The target is an AAA-ATPase, possibly a single domain of it.

Target sequence: MGAVTLVGDRQTGKTHGLLAVAVADAIRGRRVVYQAQTLTVAYDHMRDVAEMIPETLIRRVSRTNGKYRIELFNGGVVWFRSHGQEALPASRRIDTYLLDDWASSWVPKAASAAEFLYVAQMAEDA

Starting nanobody (VHH), numbered sequentially along the chain: QVQLVESGGGSVQAGGSLRLSCAASGNTSSIRAVGWFRQAPGKEREGVAALSRRYGSTYYADSVKGRFTVSLDNAKNTVYLQMNSLKPEDTALYYCAASKLPPGYSLDWDDVADYWGQGTQVTVSA

Predicted structure:
Amino acid sequence: MGAVTLVGDRQTGKTHGLLAVAVADAIRGRRVVYQAQTLTVAYDHMRDVAEMIPETLIRRVSRTNGKYRIELFNGGVVWFRSHGQEALPASRRIDTYLLDDWASSWVPKAASAAEFLYVAQMAEDA
Amino acid sequence: QVQLVESGGGSVQAGGSLRLSCAASGNTSSIRAVGWFRQAPGKEREGVAALSRRYGSTYYADSVKGRFTVSLDNAKNTVYLQMNSLKPEDTALYYCAASKLPPGYSLDWDDVADYWGQGTQVTVSA
Repeated sequence: MGAVTLVGDRQTGKTHGLLAVAVADAIRGRRVVYQAQTLTVAYDHMRDVAEMIPETLIRRVSRTNGKYRIELFNGGVVWFRSHGQEALPASRRIDTYLLDDWASSWVPKAASAAEFLYVAQMAEDA
Repeated sequence: QVQLVESGGGSVQAGGSLRLSCAASGNTSSIRAVGWFRQAPGKEREGVAALSRRYGSTYYADSVKGRFTVSLDNAKNTVYLQMNSLKPEDTALYYCAASKLPPGYSLDWDDVADYWGQGTQVTVSA
């Protein structure tokens, strides 16, 4: 498992960096989770990711049952979740896990099981 | 804010045609998807047709392919649904919807739709 931690104040581009990884990995056919502090924030960034992905690659956009996601024709997917949501089903192997605005030194089990983990923290939380 | 107002519904005999209109007002600059959903009594709402505002791509339910055509007049901020060769099974309340997210290939984007019209009734007699 490869891990990267981004540390800095809120306006240093950490979120944009995570969203760029989400787009790149989804386009490569990877299954990605982007996790933000609240579902409202996660949904706002779902719109940002949708702006960054060529529309012709997008098979489905959904938020059914609170499972916000963008699915690509090549099997790539980005799930958008909050810190308080229960774990994704075990049948969902996650290749890249993106933890935004994460204040803790520990990570969720699903994040630690991913092939790649990116964590963005405020400098005061690092 | 965006308001959507449908018109053009009514009663028609099988084999006939109707043209639905959906006039949008307000700031439509962020709208990526426009389209039509329908709900018959006792049934789940289903996607009928959608159009990508950015690319002009159109998507249709299999049950209406070849019979219905969705189009957009940007000058009038109006989306149309031309319905030909109507069948009793097309009887439903038809809704216009718009989203800040792209429609994708799938017609189940109603759970990410940001704006909805009030609906217009279409009734097709045998």

All structures and outcomes here are computed predictions, not laboratory measurements.

## Candidate 1

When arginine 32 to lysine, alanine 33 to serine and leucine 101 to tyrosine are introduced into the starting nanobody, predicted binding is greatly weakened. In the original, Arg32 of CDR1 forms salt bridges with target Glu51 and Glu55, Ala33 makes no stable contact, and Leu101 of CDR3 rests against target Tyr43, Met46, Arg47 and Val61. The candidate has no reliable pose. Lysine's shorter reach or a buried tyrosine hydroxyl could be responsible.

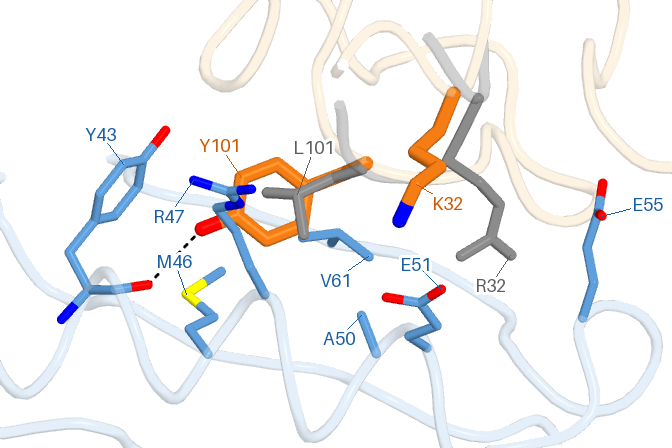
Leucine 101 to tyrosine and arginine 32 to lysine near target Tyr43, Met46, Glu51 and Glu55, with old side chains gray, new ones orange and target residues blue. Dashes in these pictures mark polar contacts in a single prediction; some don't hold up in repeat predictions, and the text doesn't count them.

## Candidate 2

With serine 52 to aspartate and tryptophan 109 to phenylalanine, the binder is expected to bind less tightly. Ser52 of CDR2 hydrogen-bonds to target Glu55, whereas Trp109 only grazes target Val61. The new contacts are uncertain, but aspartate would plausibly repel the glutamate.

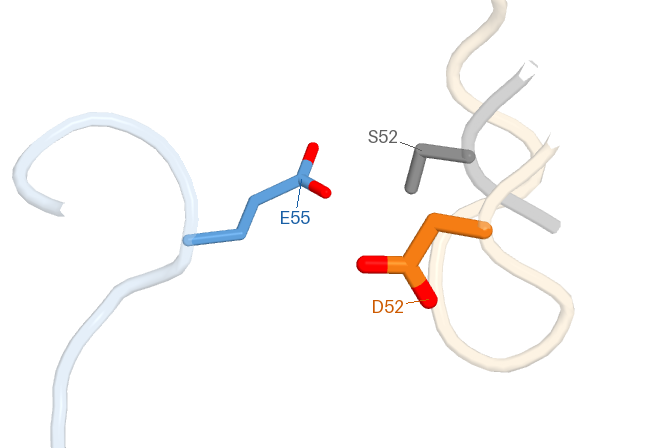
Serine 52 to aspartate beside target Glu55.

## Candidate 3

The predicted effect on affinity of tyrosine 55 to leucine, glycine 104 to leucine and aspartate 111 to asparagine is strongly detrimental. Binder Tyr55 lies against target Glu55, and Gly104 brushes target Ile58 and Arg59. Asp111 hydrogen-bonds to target Ser62, Arg63 and Thr64, partly through backbone atoms. No dependable pose emerges; asparagine may accept these bonds less well, or leucine may strain the loop at 104.

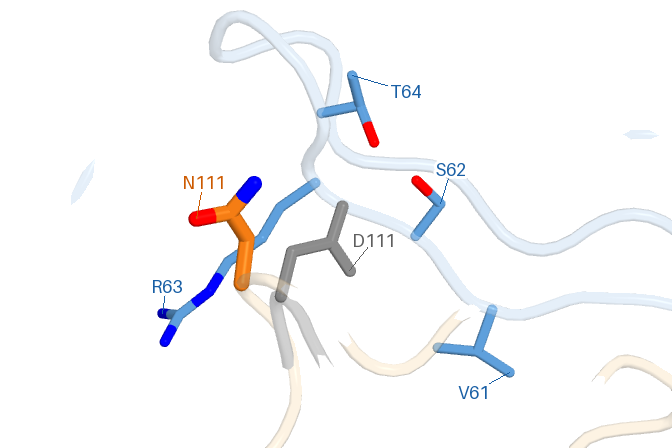
Aspartate 111 to asparagine near target Ser62, Arg63 and Thr64, with the variant overlaid on the earlier pose.

## Candidate 4

Following valine 112 to isoleucine, the binder is predicted to bind about as strongly as before. Both side chains sit against target Val61, Ser62 and Arg63, so the extra carbon apparently fits without adding much. The starting design remains the current lead.

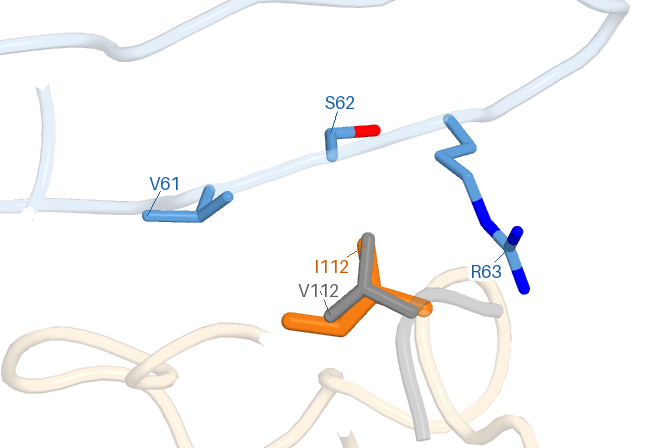
Valine 112 to isoleucine beside target Val61, Ser62 and Arg63.

## Candidate 5

In the variant with serine 52 to aspartate, arginine 54 to serine and proline 102 to tyrosine, the modelled association is far weaker than in the current lead. Binder Arg54 normally pairs with target Glu51, and Pro102 contacts target Ala50 and Glu55. The candidate cannot be placed confidently. Adding an acid and removing a base probably suits this acidic patch poorly, and losing proline may loosen CDR3.

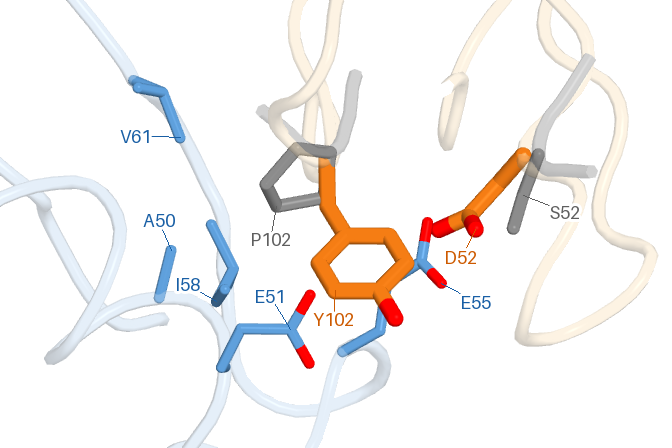
Proline 102 to tyrosine and serine 52 to aspartate near target Ala50, Glu51 and Glu55, with the variant overlaid on the earlier pose.

## Candidate 6

The computed binding outcome for arginine 54 to glutamate, leucine 101 to alanine and aspartate 114 to phenylalanine is a large loss against the current lead. The pose is unresolved, but Glu54 would face target Glu51 with a like charge, and alanine would leave much of Leu101's site empty. Binder Asp114 has only marginal contact with target Tyr43 to lose.

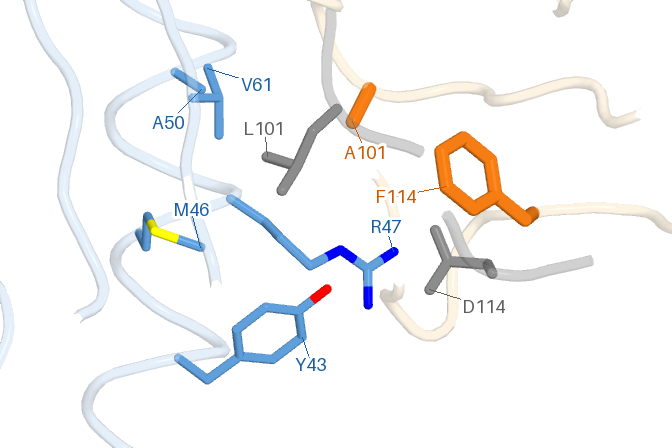
Leucine 101 to alanine and aspartate 114 to phenylalanine near target Tyr43, Met46, Arg47 and Val61.

## Candidate 7

When tyrosine 55 to tryptophan, aspartate 108 to threonine and aspartate 114 to glutamate enter the current lead, predicted binding is weakened. Binder Asp108 forms a salt bridge with target Arg60, which neutral threonine cannot reproduce. That is a plausible cause, although without a settled pose the larger side chains at 55 and 114 cannot be excluded.

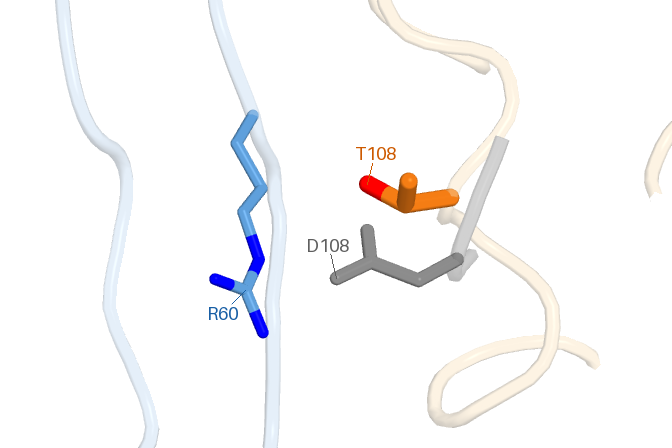
Aspartate 108 to threonine beside target Arg60.

## Candidate 8

With tyrosine 55 to arginine and proline 102 to leucine, the binder is expected to bind less tightly. Both original residues touch target Glu55, and their replacements' contacts are unclear. Arginine should complement that acid, so suspicion falls on losing the rigid proline.

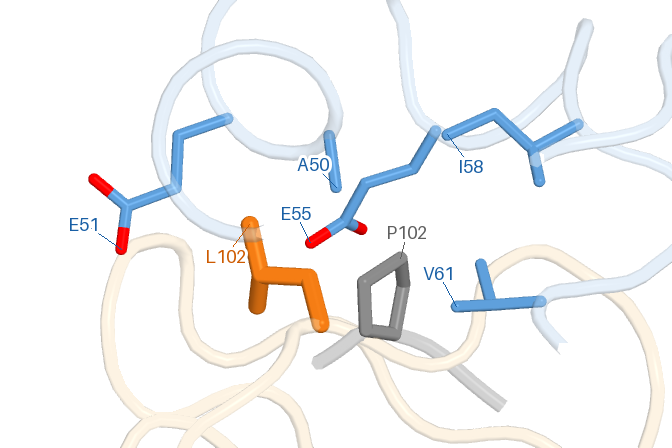
Proline 102 to leucine near target Ala50, Glu55 and Ile58.

## Candidate 9

The predicted effect on affinity of valine 112 to methionine and alanine 113 to glutamine is detrimental. Binder Val112 lies along target Val61 to Arg63, which Ala113 just reaches at Arg63. No trustworthy pose results. Since isoleucine is tolerated at 112, the site may prefer a compact, branched side chain, or glutamine may crowd it.

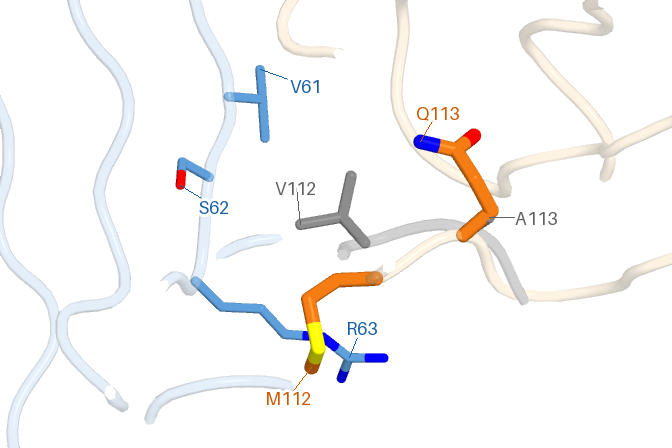
Valine 112 to methionine and alanine 113 to glutamine near target Val61, Ser62 and Arg63, with the variant overlaid on the earlier pose.

## Candidate 10

Following serine 52 to histidine, the binder is predicted to bind about as strongly as before. His52 keeps the hydrogen bond to target Glu55 and also leans against it, while binder Leu101 loses contact with target Met46. These changes may offset each other, and the swap is not retained.

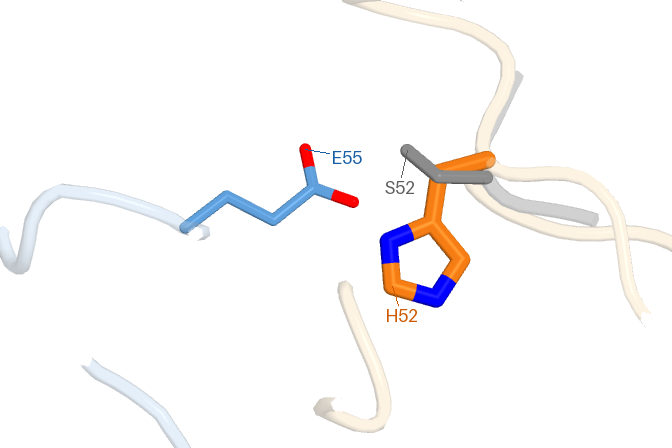
Serine 52 to histidine beside target Glu55.

## Candidate 11

In the variant with lysine 100 to glutamine, leucine 101 to phenylalanine and valine 112 to isoleucine, the modelled association is stronger than in the current lead. Binder Lys100 holds a positive charge close to target Arg47, whereas Gln100 hydrogen-bonds to that arginine. Phe101 keeps leucine's partners and adds target Ala50, which binder Pro102 no longer touches. Ile112 preserves valine's contacts and makes little difference alone, so relieved repulsion and fuller packing are the likelier explanations. All three swaps carry forward.

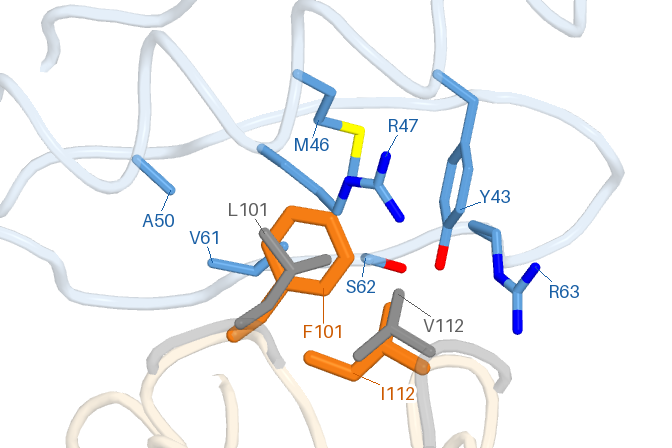
Leucine 101 to phenylalanine and valine 112 to isoleucine near target Tyr43, Met46, Ala50, Val61 and Arg63.

## Candidate 12

The computed binding outcome for tyrosine 105 to lysine, aspartate 111 to methionine and aspartate 114 to valine is a large loss against the current lead. Binder Tyr105 rests on target Phe73 and shares a backbone hydrogen bond with target Arg59. Lysine lacks its ring, and methionine cannot reproduce Asp111's side-chain bonding around target Ser62 to Thr64. Either could matter more than the light contact at 114, though the new pose is uncertain.

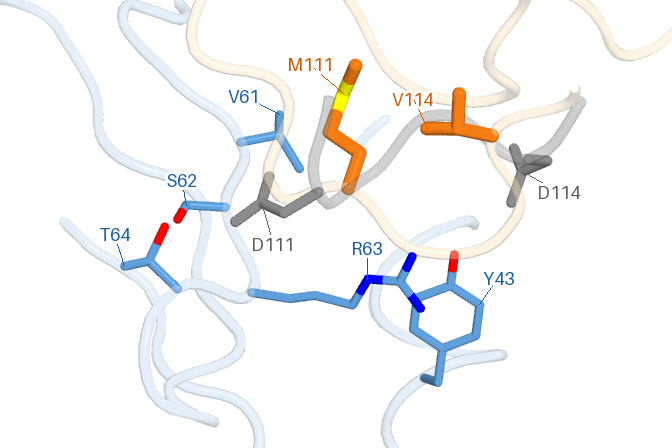
Aspartate 111 to methionine and aspartate 114 to valine near target Tyr43, Ser62, Arg63 and Thr64, with the variant overlaid on the earlier pose.

## Candidate 13

When tyrosine 55 to arginine and aspartate 114 to glutamate are introduced into the current lead, predicted binding is improved. Binder Arg55 lies against target Glu55 as tyrosine does, and may add general charge attraction, though no salt bridge appears. The longer Glu114 reaches target Tyr43 with a hydrogen bond. Both carry forward. Each also occurs in an earlier losing candidate, suggesting that the accompanying swaps or the older background account for those losses.

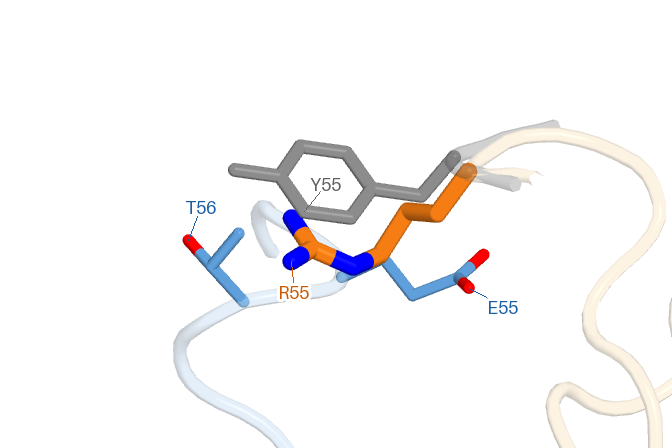
Tyrosine 55 to arginine beside target Glu55 and Thr56.

## Candidate 14

With glutamine 100 to phenylalanine, the binder is expected to bind more tightly. Phe100 gives up the hydrogen bond to target Arg47 but stays against its side chain. A flat ring can interact favorably with arginine's charged group, which may outweigh the lost bond. This candidate becomes the current lead.

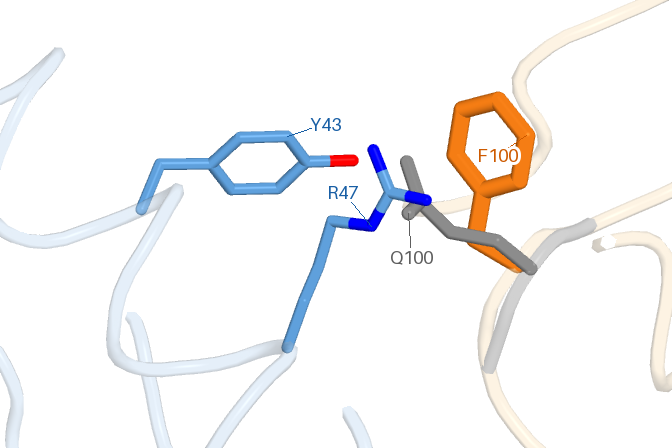
Glutamine 100 to phenylalanine beside target Tyr43 and Arg47.

## Candidate 15

The predicted effect on affinity of serine 52 to arginine and serine 106 to threonine is strongly detrimental. Arg52 trades a hydrogen bond for a salt bridge with target Glu55, and binder Glu114 gains one with target Arg63. Position 106 shifts from skimming target Arg60 to skimming Arg59 and Phe73. However, binder Pro102 loses its packing against target Ile58, as do Asp111 and Ile112 against Arg63. The swaps may unseat CDR3 at a cost the new salt bridges cannot repay.

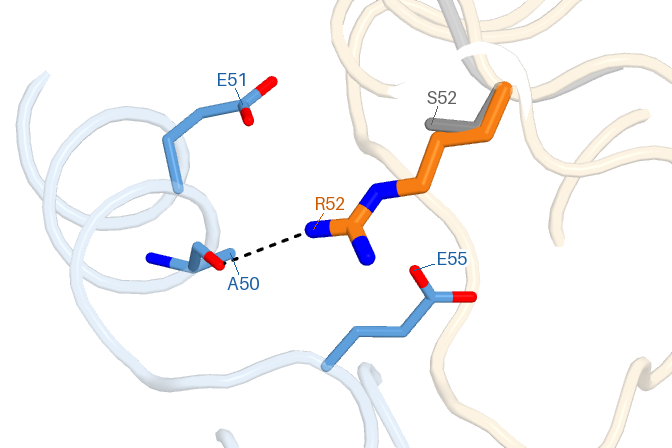
Serine 52 to arginine near target Ala50, Glu51 and Glu55, with the old binder overlaid on the new pose.

## Candidate 16

Following phenylalanine 100 to histidine, the binder is predicted to bind about as strongly as before. His100 keeps a ring against target Arg47 and adds a hydrogen bond. Binder Arg55 gains a salt bridge with target Glu55 but leaves Thr56, while binder Tyr105 loses its backbone bond to target Arg59 and Asp108 its salt bridge with target Arg60. The changes appear to balance, and Phe100 stays.

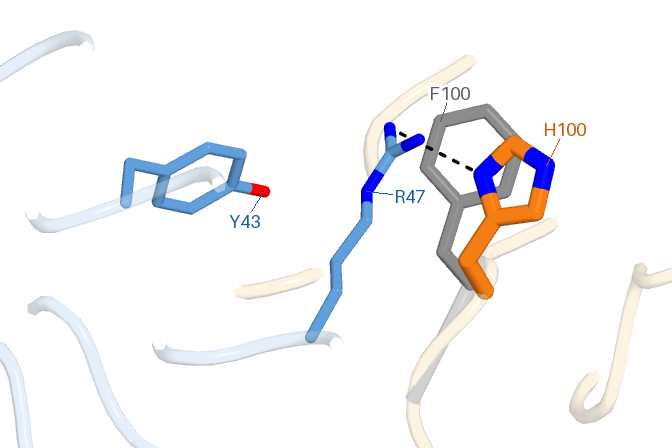
Phenylalanine 100 to histidine beside target Tyr43 and Arg47.

## Final design and target preferences

The best design is candidate 14, with a confidently modelled interface and far stronger predicted binding than the start. It carries tyrosine 55 to arginine, lysine 100 to phenylalanine, leucine 101 to phenylalanine, valine 112 to isoleucine and aspartate 114 to glutamate.

Final sequence: QVQLVESGGGSVQAGGSLRLSCAASGNTSSIRAVGWFRQAPGKEREGVAALSRRRGSTYYADSVKGRFTVSLDNAKNTVYLQMNSLKPEDTALYYCAASFFPPGYSLDWDDIAEYWGQGTQVTVSA

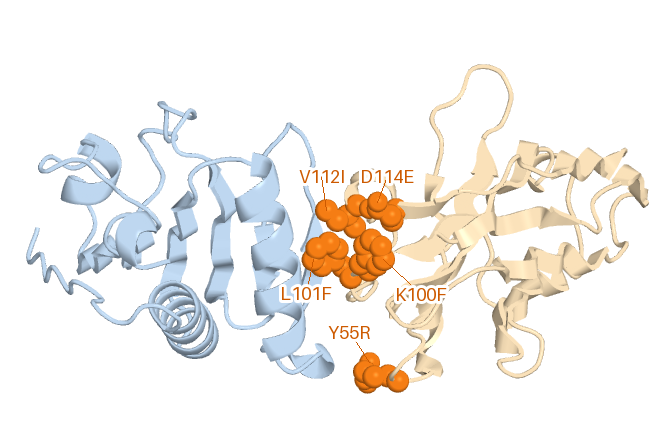
The final complex, with the target pale blue, the binder pale orange and side chains that differ from the start as orange spheres.

The predictions favor a ring at binder position 100 against target Arg47, and phenylalanine at 101 among target Tyr43, Met46, Arg47, Ala50 and Val61. The acidic patch of target Glu51 and Glu55 suits binder arginines at 32, 54 and 55, with serine or histidine at 52. Along the rest of CDR3, the favored arrangement keeps Pro102 near target Ile58, Tyr105 on Arg59 and Phe73, Asp108 paired with Arg60, Asp111 bonded to Arg63 and Thr64, and valine or isoleucine at 112 against Val61 to Arg63. Glutamate is accommodated at 114, although its bond to target Tyr43 is not among the final contacts.

The warnings are more tentative because they rest on combined swaps. The predictions disfavor acids facing target Glu51 or Glu55, a positive charge beside target Arg47, alanine or tyrosine at binder position 101, replacing binder Pro102, Asp108 or Asp111, and gaining salt bridges at the expense of CDR3 packing.